Our target was an AraC-type arabinose-binding/dimerisation domain-containing protein from Deinococci, possibly just one domain of it. The site combined strand residues, many of them hydrophobic, with loops carrying charged side chains.

Here is the target sequence: MNLLEKARYGAVRGVELLADHPEVRLVLFSLQEGQEVKGRGEPWVFLLALEGEGVLWAGERSLEARAGTLLMAEPGEPHGARAGQGRFLVLGIIAPRP

The binder was a nanobody, and it began as this: QVQLVESGGGSVQAGGSLRLSCAASGSTSSYDNMAWFRQAPGKGREGVAVIGYLTYYADAVKGRFTISQDNAKNTLYLQMNSLKPEDTAMYYCAAYEDWNVEDRFRRGGDIDYWGQGTQVTVSS

Co-folded model of the target and the binder:
């Protein structure tokens, strides 16, 4: 699958379930300016920027993100992704699935 | 701030049905999951059903209960069929923001918003 081709931007943030297995869940977020996703949980979480620019954060850490930027959130850390001035495509990975 | 108000609780004989409603008001864009929890006397609060981009049910209610929302996501419903005495509990509406839909639901903690609860009593 090509994740760039699966992006779905709109007035409501895009959330697409790509895979849902006991060992791992993959979700694609298509964000525009003013949109974000947030989470907190016991599994490890990885947020990978695929396209565009924005912010990835976990706990008190924050990264200016572009294609190739990876943020890893430890179990229990609140985390999220927020679009910058335009579009921001982010892959979310949870391992293991809660 | 978000306010959640439950209604539709009551007493019913085993085998009966009830439909619970939860009206949400305030900053309703500040969460992406809505859920029902319940608490029986002397027990902890447990998740019953959650709806977000995924839907989950507790094993004890699968096939009997159905969670749903209206189009505007301002009203959450729980259709409860084939009720059993062990379904007797205070039922709470809940809302939270988490793309990890079921983690908080399964553990019953760290929920952003709670309603006041509505009592469901099922007699044998």
């Amino acid at each position: 699958m090509n994740l760039l081709e699966k992006a779905r931007y709109g007035a409501v943030r895009g959330v697409e379930l790509l895979a849902d297995h006991p060992e791992v869940r993959l979700v694609l977020f298509s964000l525009q300016e003013g949109q974000e996703v947030k989470g907190r949980g016991e599994p490890w979480v990885f947020l990978l920027a695929l396209e565009g620019e924005g912010v990835l954060w976990a706990g008190e850490r924050s990264l200016e993100a572009r294609a190739g930027t990876l943020l890893m959130a430890e179990p229990g850390e609140p985390h999220g992704a927020r679009a910058g001035q335009g579009r921001f495509l982010v892959l979310g990975i949870i391992a293991p699935r809660p | 701030q978000v306010q959640l108000v439950e209604s539709g609780g009551g007493s019913v004989q085993a085998g009966g049905s009830l439909r619970l409603s939860c009206a949400a008001s305030g900053s309703t864009s500040s969460y992406d999951n809505m859920a029902w929890f319940r608490q029986a006397p002397g027990k902890g609060r447990e998740g019953v059903a959650v709806i977000g981009y995924l839907t989950y049910y507790a094993d004890a209610v699968k096939g009997r209960f159905t969670i749903s929302q209206d189009n505007a996501k301002n009203t959450l419903y729980l259709q409860m069929n084939s009720l059993k005495p062990e379904d007797t509990a205070m039922y709470y509406c809940a809302a939270y923001e988490d793309w990890n839909v079921e983690d908080r639901f399964r553990r019953g903690g760290d929920i952003d918003y709670w309603g006041q609860g509505t009592q469901v009593t099922v007699s044998s």

I number each chain sequentially, without an antibody scheme. Every structure and effect I describe comes from computation, not measurement. At the outset, the binder's CDR1 reached target Arg13, CDR2 lay against target Val15, Leu17, Arg25 and Val27, and CDR3 made the remaining contacts. Each step made one change to the best design so far, which I call the template.

We began in CDR3 with Glu102Arg, which in silico lowered affinity for the target sharply. The binder's glutamate had formed a salt bridge with target Arg25 and rested against target Pro98. With arginine there, no reliable pose emerged, so I cannot describe new contacts. Putting a positive charge where it would face another was a plausible cause.

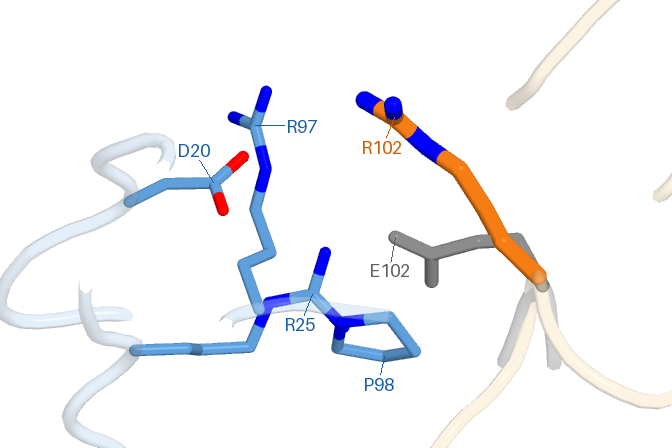
Glu102Arg near target Asp20, Arg25, Arg97 and Pro98, with the old side chain gray, the new one orange and target residues blue. Here and below, any dashes link polar atoms that lie close in one sampled model; only those that persist from model to model count as bonds in the text.

The Asn100Tyr variant was compared with the template, and its predicted binding was judged worse. The asparagine had touched only target Ile94. Tyrosine spread across target Arg40, Gly41, Pro43, Val45, His79, Ile94 and Pro98, but binder Asp98 lost its contact with target Gly39, and binder Tyr56 its hydrogen bond to target Arg25. The ring may have gained its contacts by displacing its neighbours.

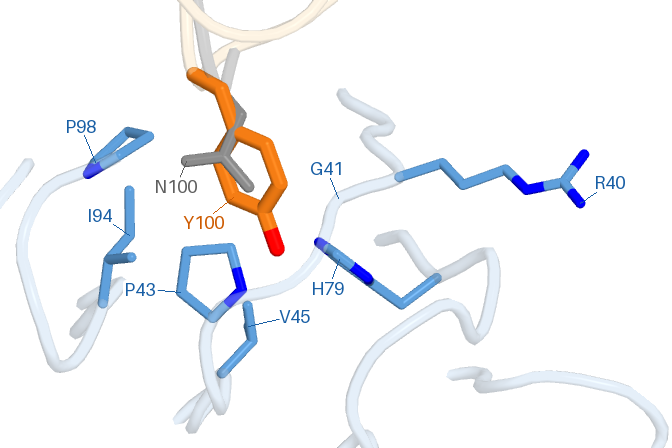
Asn100Tyr among target Arg40, Gly41, Pro43, Val45, His79, Ile94 and Pro98.

For Leu54Tyr, in CDR2, modelled affinity fell far below the template's. The leucine had lain against target Leu17, whereas tyrosine made a hydrogen bond to target Arg25. Meanwhile binder Tyr53 left target Val27, and binder Glu97 switched its salt bridge from target Arg13 to Lys38. I suspect the larger, more polar side chain disturbed how the binder sat on the strands.

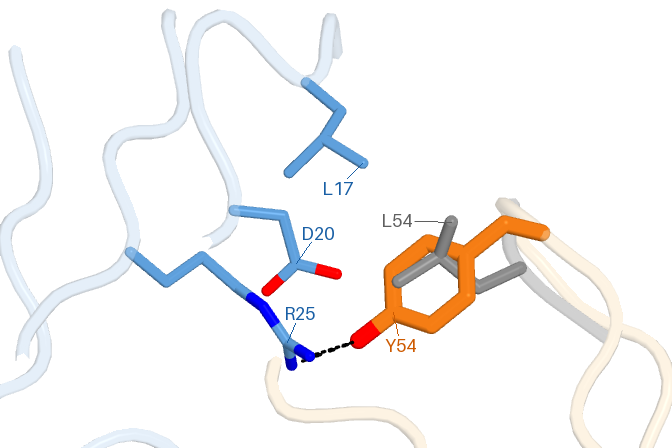
Leu54Tyr beside target Leu17, Asp20 and Arg25.

At the same position, Leu54Ile showed improved binding in the prediction. Isoleucine only grazed target Leu17, Asp20 and Arg25, but neighbouring binder Tyr53 now reached Leu17. Binder Glu97 gained a salt bridge with target Lys38, and binder Tyr56 lost its bond to Arg25. Similar shifts had accompanied earlier losses, so the contacts did not settle the cause, although a compact, branched side chain may simply have fitted better. This became the template.

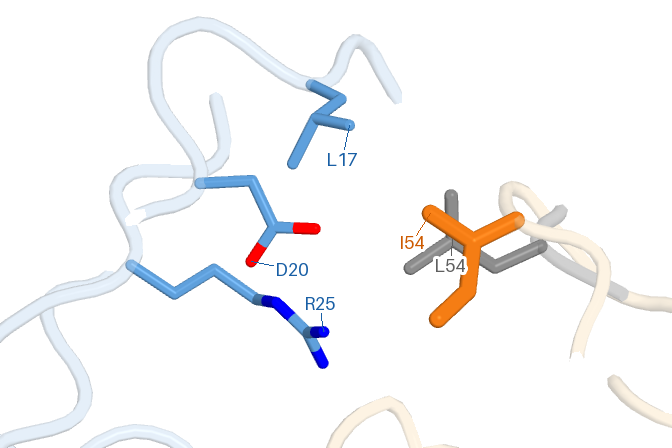
Leu54Ile beside target Leu17, Asp20 and Arg25.

Back in CDR3, Glu97Asp behaved as an improved binder in the model. The glutamate had paired with target Lys38 but also lay near the like charge of target Glu36. Aspartate, one carbon shorter, stayed against Lys38, formed a salt bridge with target Arg13 and was no longer close to Glu36. That placement of the charge apparently outweighed a few contacts lost further along CDR3, and the change was carried forward.

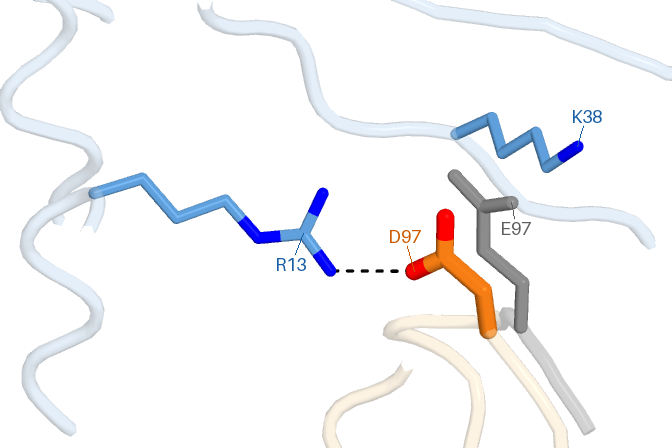
Glu97Asp with target Arg13 and Lys38.

With Asp32Leu introduced in CDR1, the computed affinity rose. The binder gave up a salt bridge with target Arg13 and gained a hydrophobic contact with target Val15. Exposed salt bridges often contribute little, because water competes for both partners, and Arg13 already had binder Asp97. Covering the valine was probably worth more. The template now held Asp32Leu/Leu54Ile/Glu97Asp.

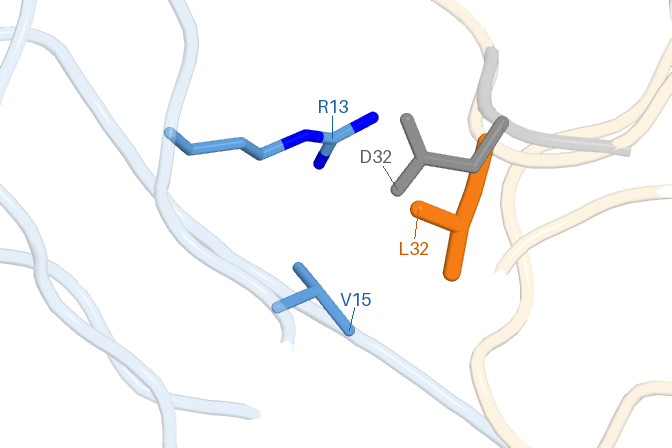
Asp32Leu with target Arg13 and Val15.

Next came the reversal Asp97Glu, which was predicted to lower affinity. The salt bridge with target Arg13 gave way to a backbone hydrogen bond, and the longer side chain again approached target Glu36. The pose shifted, separating binder Leu32 from target Val15 and binder Trp99 from target Val45. This supported the idea that length mattered here as well as charge, and the template kept its aspartate.

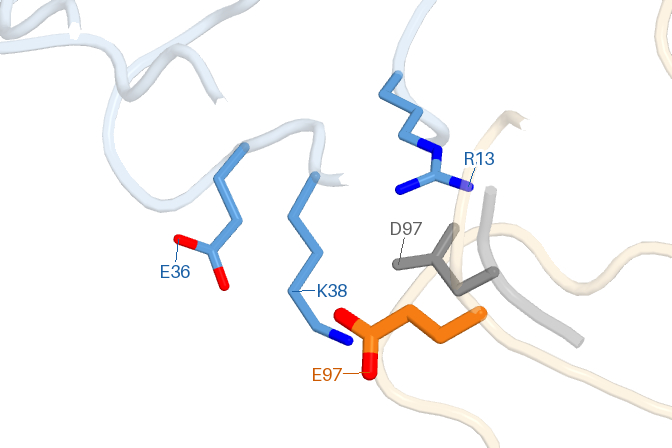
Asp97Glu with target Arg13, Glu36 and Lys38.

When Trp99Gln, in CDR3, was set against the template, its modelled binding was far worse. The tryptophan had nestled among target Val27, Phe29, Lys38, Val45, Gly92, Ile93 and Ile94. It had also made a hydrogen bond to target His79 and a backbone-to-backbone one with Lys38. The glutamine variant yielded no trustworthy pose, presumably because a smaller, polar side chain could not fill that largely hydrophobic pocket.

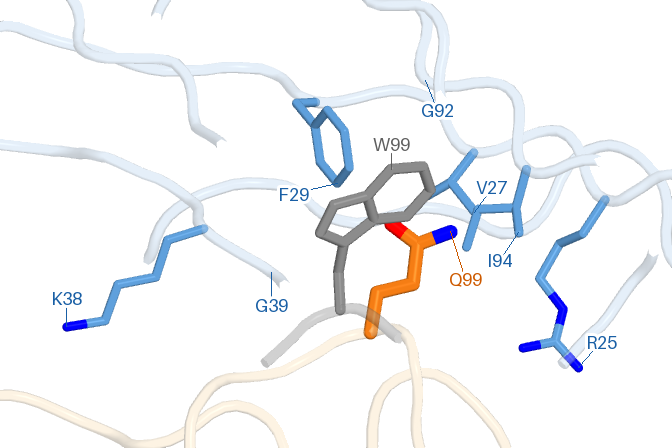
Trp99Gln laid onto the earlier design's pose, with target Arg25, Val27, Phe29, Lys38, Gly39, Gly92 and Ile94.

For Trp99Phe, predicted affinity stayed about level. Phenylalanine lost target Val27, Gly92 and Ile93, but kept Phe29, Val45, Ile94 and the backbone bond with Lys38, and added Val37. Its ring could not hydrogen-bond to target His79, though binder Asn100 now did. A smaller aromatic ring seemed sufficient, but with no clear gain the template retained tryptophan.

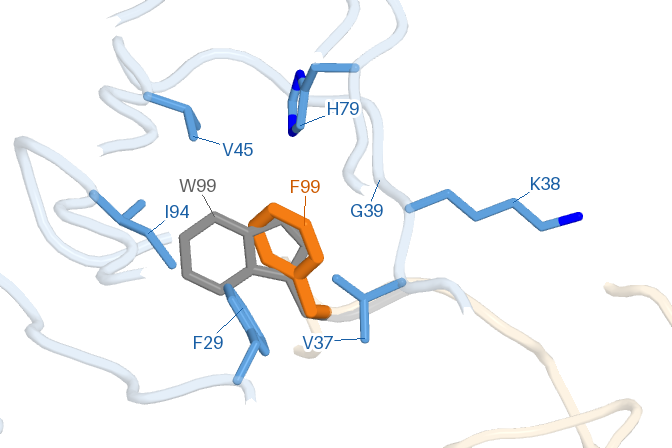
Trp99Phe among target Phe29, Val37, Lys38, Gly39, Val45, His79 and Ile94.

Further along CDR3, Asp103Ile showed reduced binding in the calculation. The aspartate had lain against target Gly41 and accepted a hydrogen bond from the backbone of target Glu42. Isoleucine touched Gly41 and target Pro98 but could not make that bond. Binder Arg104 also came near the like charge of target Arg40, and new polar contacts to Arg40 from binder Asn100 and Asp110 evidently did not compensate.

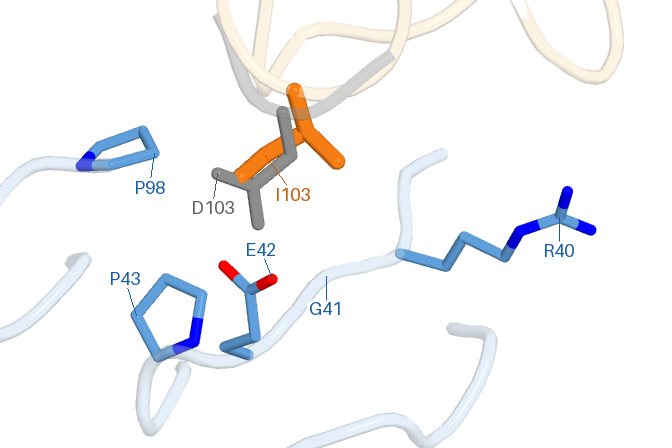
Asp103Ile with target Arg40, Gly41, Glu42, Pro43 and Pro98.

Asp97Arg behaved as a severely compromised binder in the model. The salt bridge with target Arg13 vanished, and the arginine placed its positive charge close to target Lys38. Binder Trp99 also lost touch with target Ile93. Exchanging attraction for repulsion between two basic residues was the likely explanation.

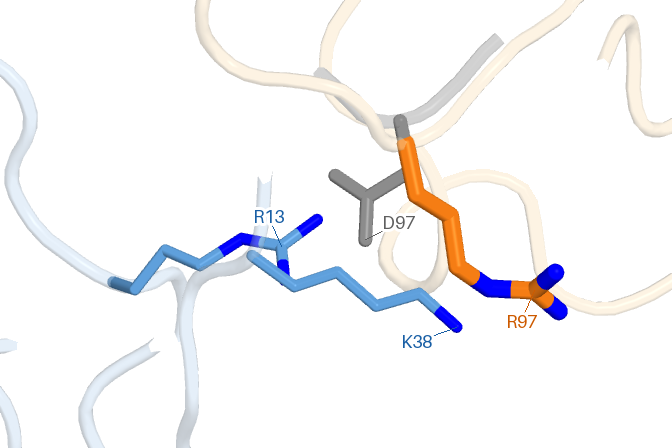
Asp97Arg with target Arg13 and Lys38.

With Ser30Asp introduced in CDR1, the expected affinity held roughly steady. The serine had only brushed target Arg13, and the aspartate found no lasting partner. An acid in the general neighbourhood of an arginine was apparently not enough, and the change was not kept.

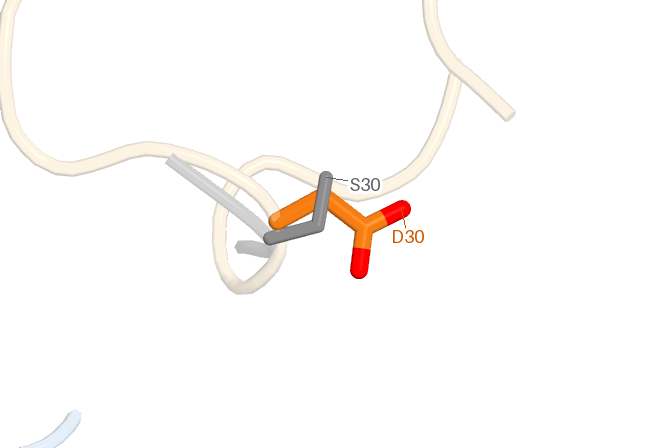
Ser30Asp, with no target residue close enough to be drawn.

In silico, the CDR3 change Asp98Gly weakened affinity greatly. The aspartate had rested on target Gly39 and hydrogen-bonded to the backbone of target Arg40, while glycine made only glancing contact with target Lys38 and Gly39. Binder Asn100 took up a bond to the Arg40 backbone, but binder Trp99 lost its packing against Lys38, and binder Leu32 left target Val15. Besides removing a side chain, glycine may have loosened the loop right beside the tryptophan.

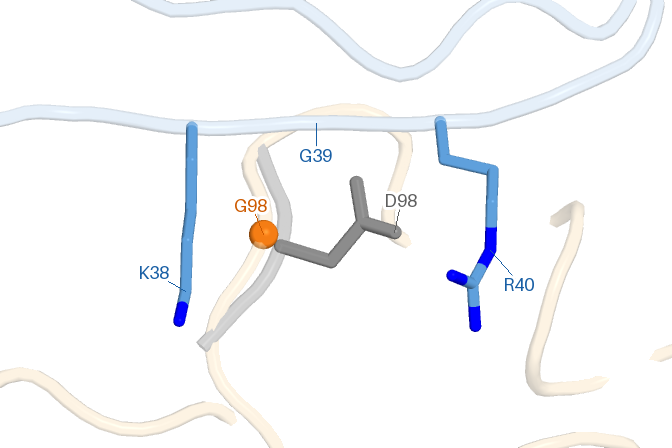
Asp98Gly with target Lys38, Gly39 and Arg40.

The Trp99Leu variant was judged worse than the template in predicted binding. Leucine kept target Phe29 and the backbone bond with Lys38, and touched Val37 and Gly39, but no longer reached Val27, Val45, His79 or Ile94. Binder Asp103 also lost its hold on target Gly41 and Glu42. Hydrophobic character alone seemed insufficient without the reach of a flat ring.

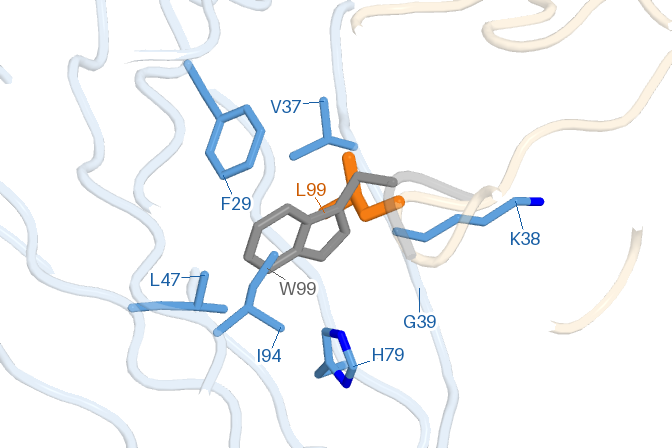
Trp99Leu among target Phe29, Val37, Lys38, Gly39, Leu47, His79 and Ile94.

For Trp99Tyr, computed affinity remained about the same as the template's. Tyrosine lay against target Phe29, Lys38, Gly39, His79 and Ile94, and preserved both of the tryptophan's hydrogen bonds, though it missed target Val27 and Val45. Since phenylalanine had done as well without bonding to His79, the aromatic ring looked like the feature that mattered. Tryptophan stayed in the template.

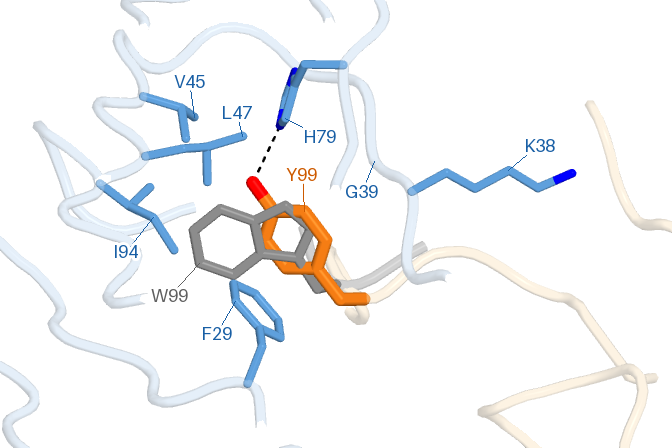
Trp99Tyr among target Phe29, Lys38, Gly39, Val45, Leu47, His79 and Ile94.

In CDR2, Tyr53Asp showed much reduced binding in the prediction. The tyrosine had spanned target Val15, Leu17, Arg25 and Val27. Aspartate kept only Val15 and formed a salt bridge with target Arg13. Binder Leu32 and Trp99 both lost packing, and binder Glu102 came near the like charge of target Asp20. A new salt bridge was apparently a poor exchange for a ring covering the hydrophobic strands.

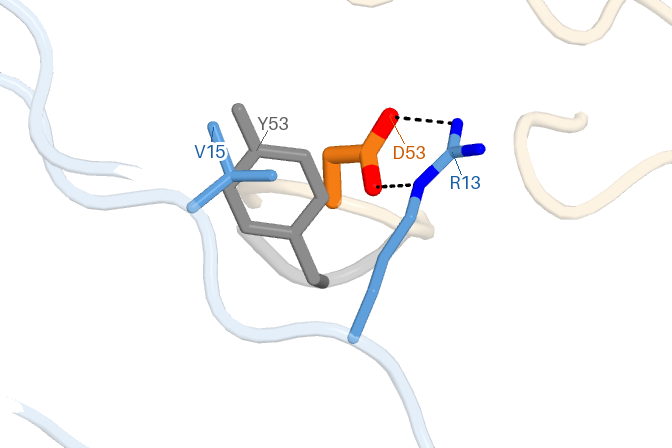
Tyr53Asp with target Arg13 and Val15, the old binder laid onto the new pose.

Arg106Met, in CDR3, behaved as a weaker binder in the model. The arginine had donated a hydrogen bond to the backbone of target Pro98, the last residue of the chain shown. Methionine could only lean against that proline, and binder Asn100 lost its own contact there. The polar bond seemed to matter more than the packing that replaced it.

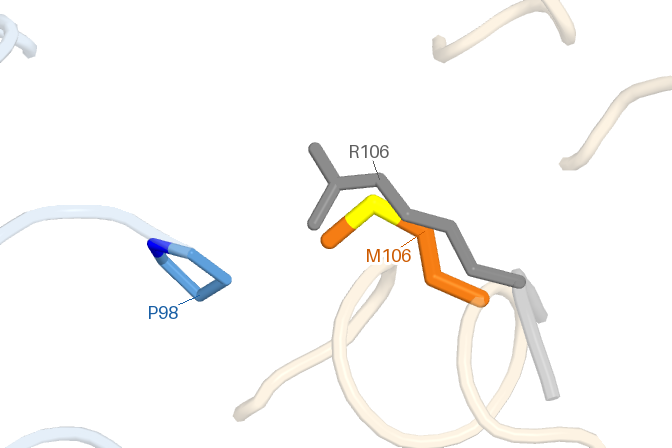
Arg106Met beside target Pro98.

That left Asp32Leu/Leu54Ile/Glu97Asp as the best design overall. It was predicted to bind far better than the starting nanobody, with a confidently modelled interface.

Here is its sequence: QVQLVESGGGSVQAGGSLRLSCAASGSTSSYLNMAWFRQAPGKGREGVAVIGYITYYADAVKGRFTISQDNAKNTLYLQMNSLKPEDTAMYYCAAYDDWNVEDRFRRGGDIDYWGQGTQVTVSS

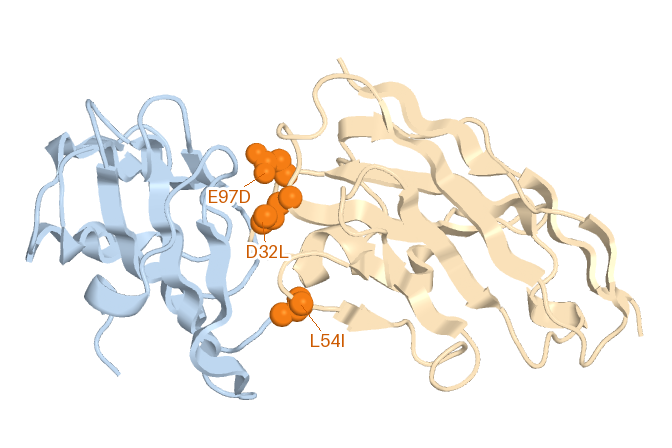
The whole final complex, with the target pale blue, the binder pale orange and the side chains that differ from the start as orange spheres.

So what did this target want from a binder? The predictions favored an aromatic side chain at binder position 99, in the pocket lined by target Phe29, His79 and Ile94, with tryptophan, phenylalanine and tyrosine about equal. Beside it, they favored covering target Val15, Leu17 and Val27 with a hydrophobic group made of binder Leu32, Tyr53 and Ile54.

Around that core, they favored precisely placed polar partners. On the binder, these were the short acid Asp97 for target Arg13, Glu102 for target Arg25, Asp98 and Asp103 for the backbone of target Arg40 and Glu42, and Arg106 for the backbone of target Pro98.

The things to avoid, by these predictions, were positive charge at binder positions 97 and 102, a longer acid at 97, a non-aromatic residue at 99, and bulky tyrosines at 54 and 100. Giving up the ring at 53 or the side chains that bonded to the target's backbone was also disfavored, even when new contacts appeared in return.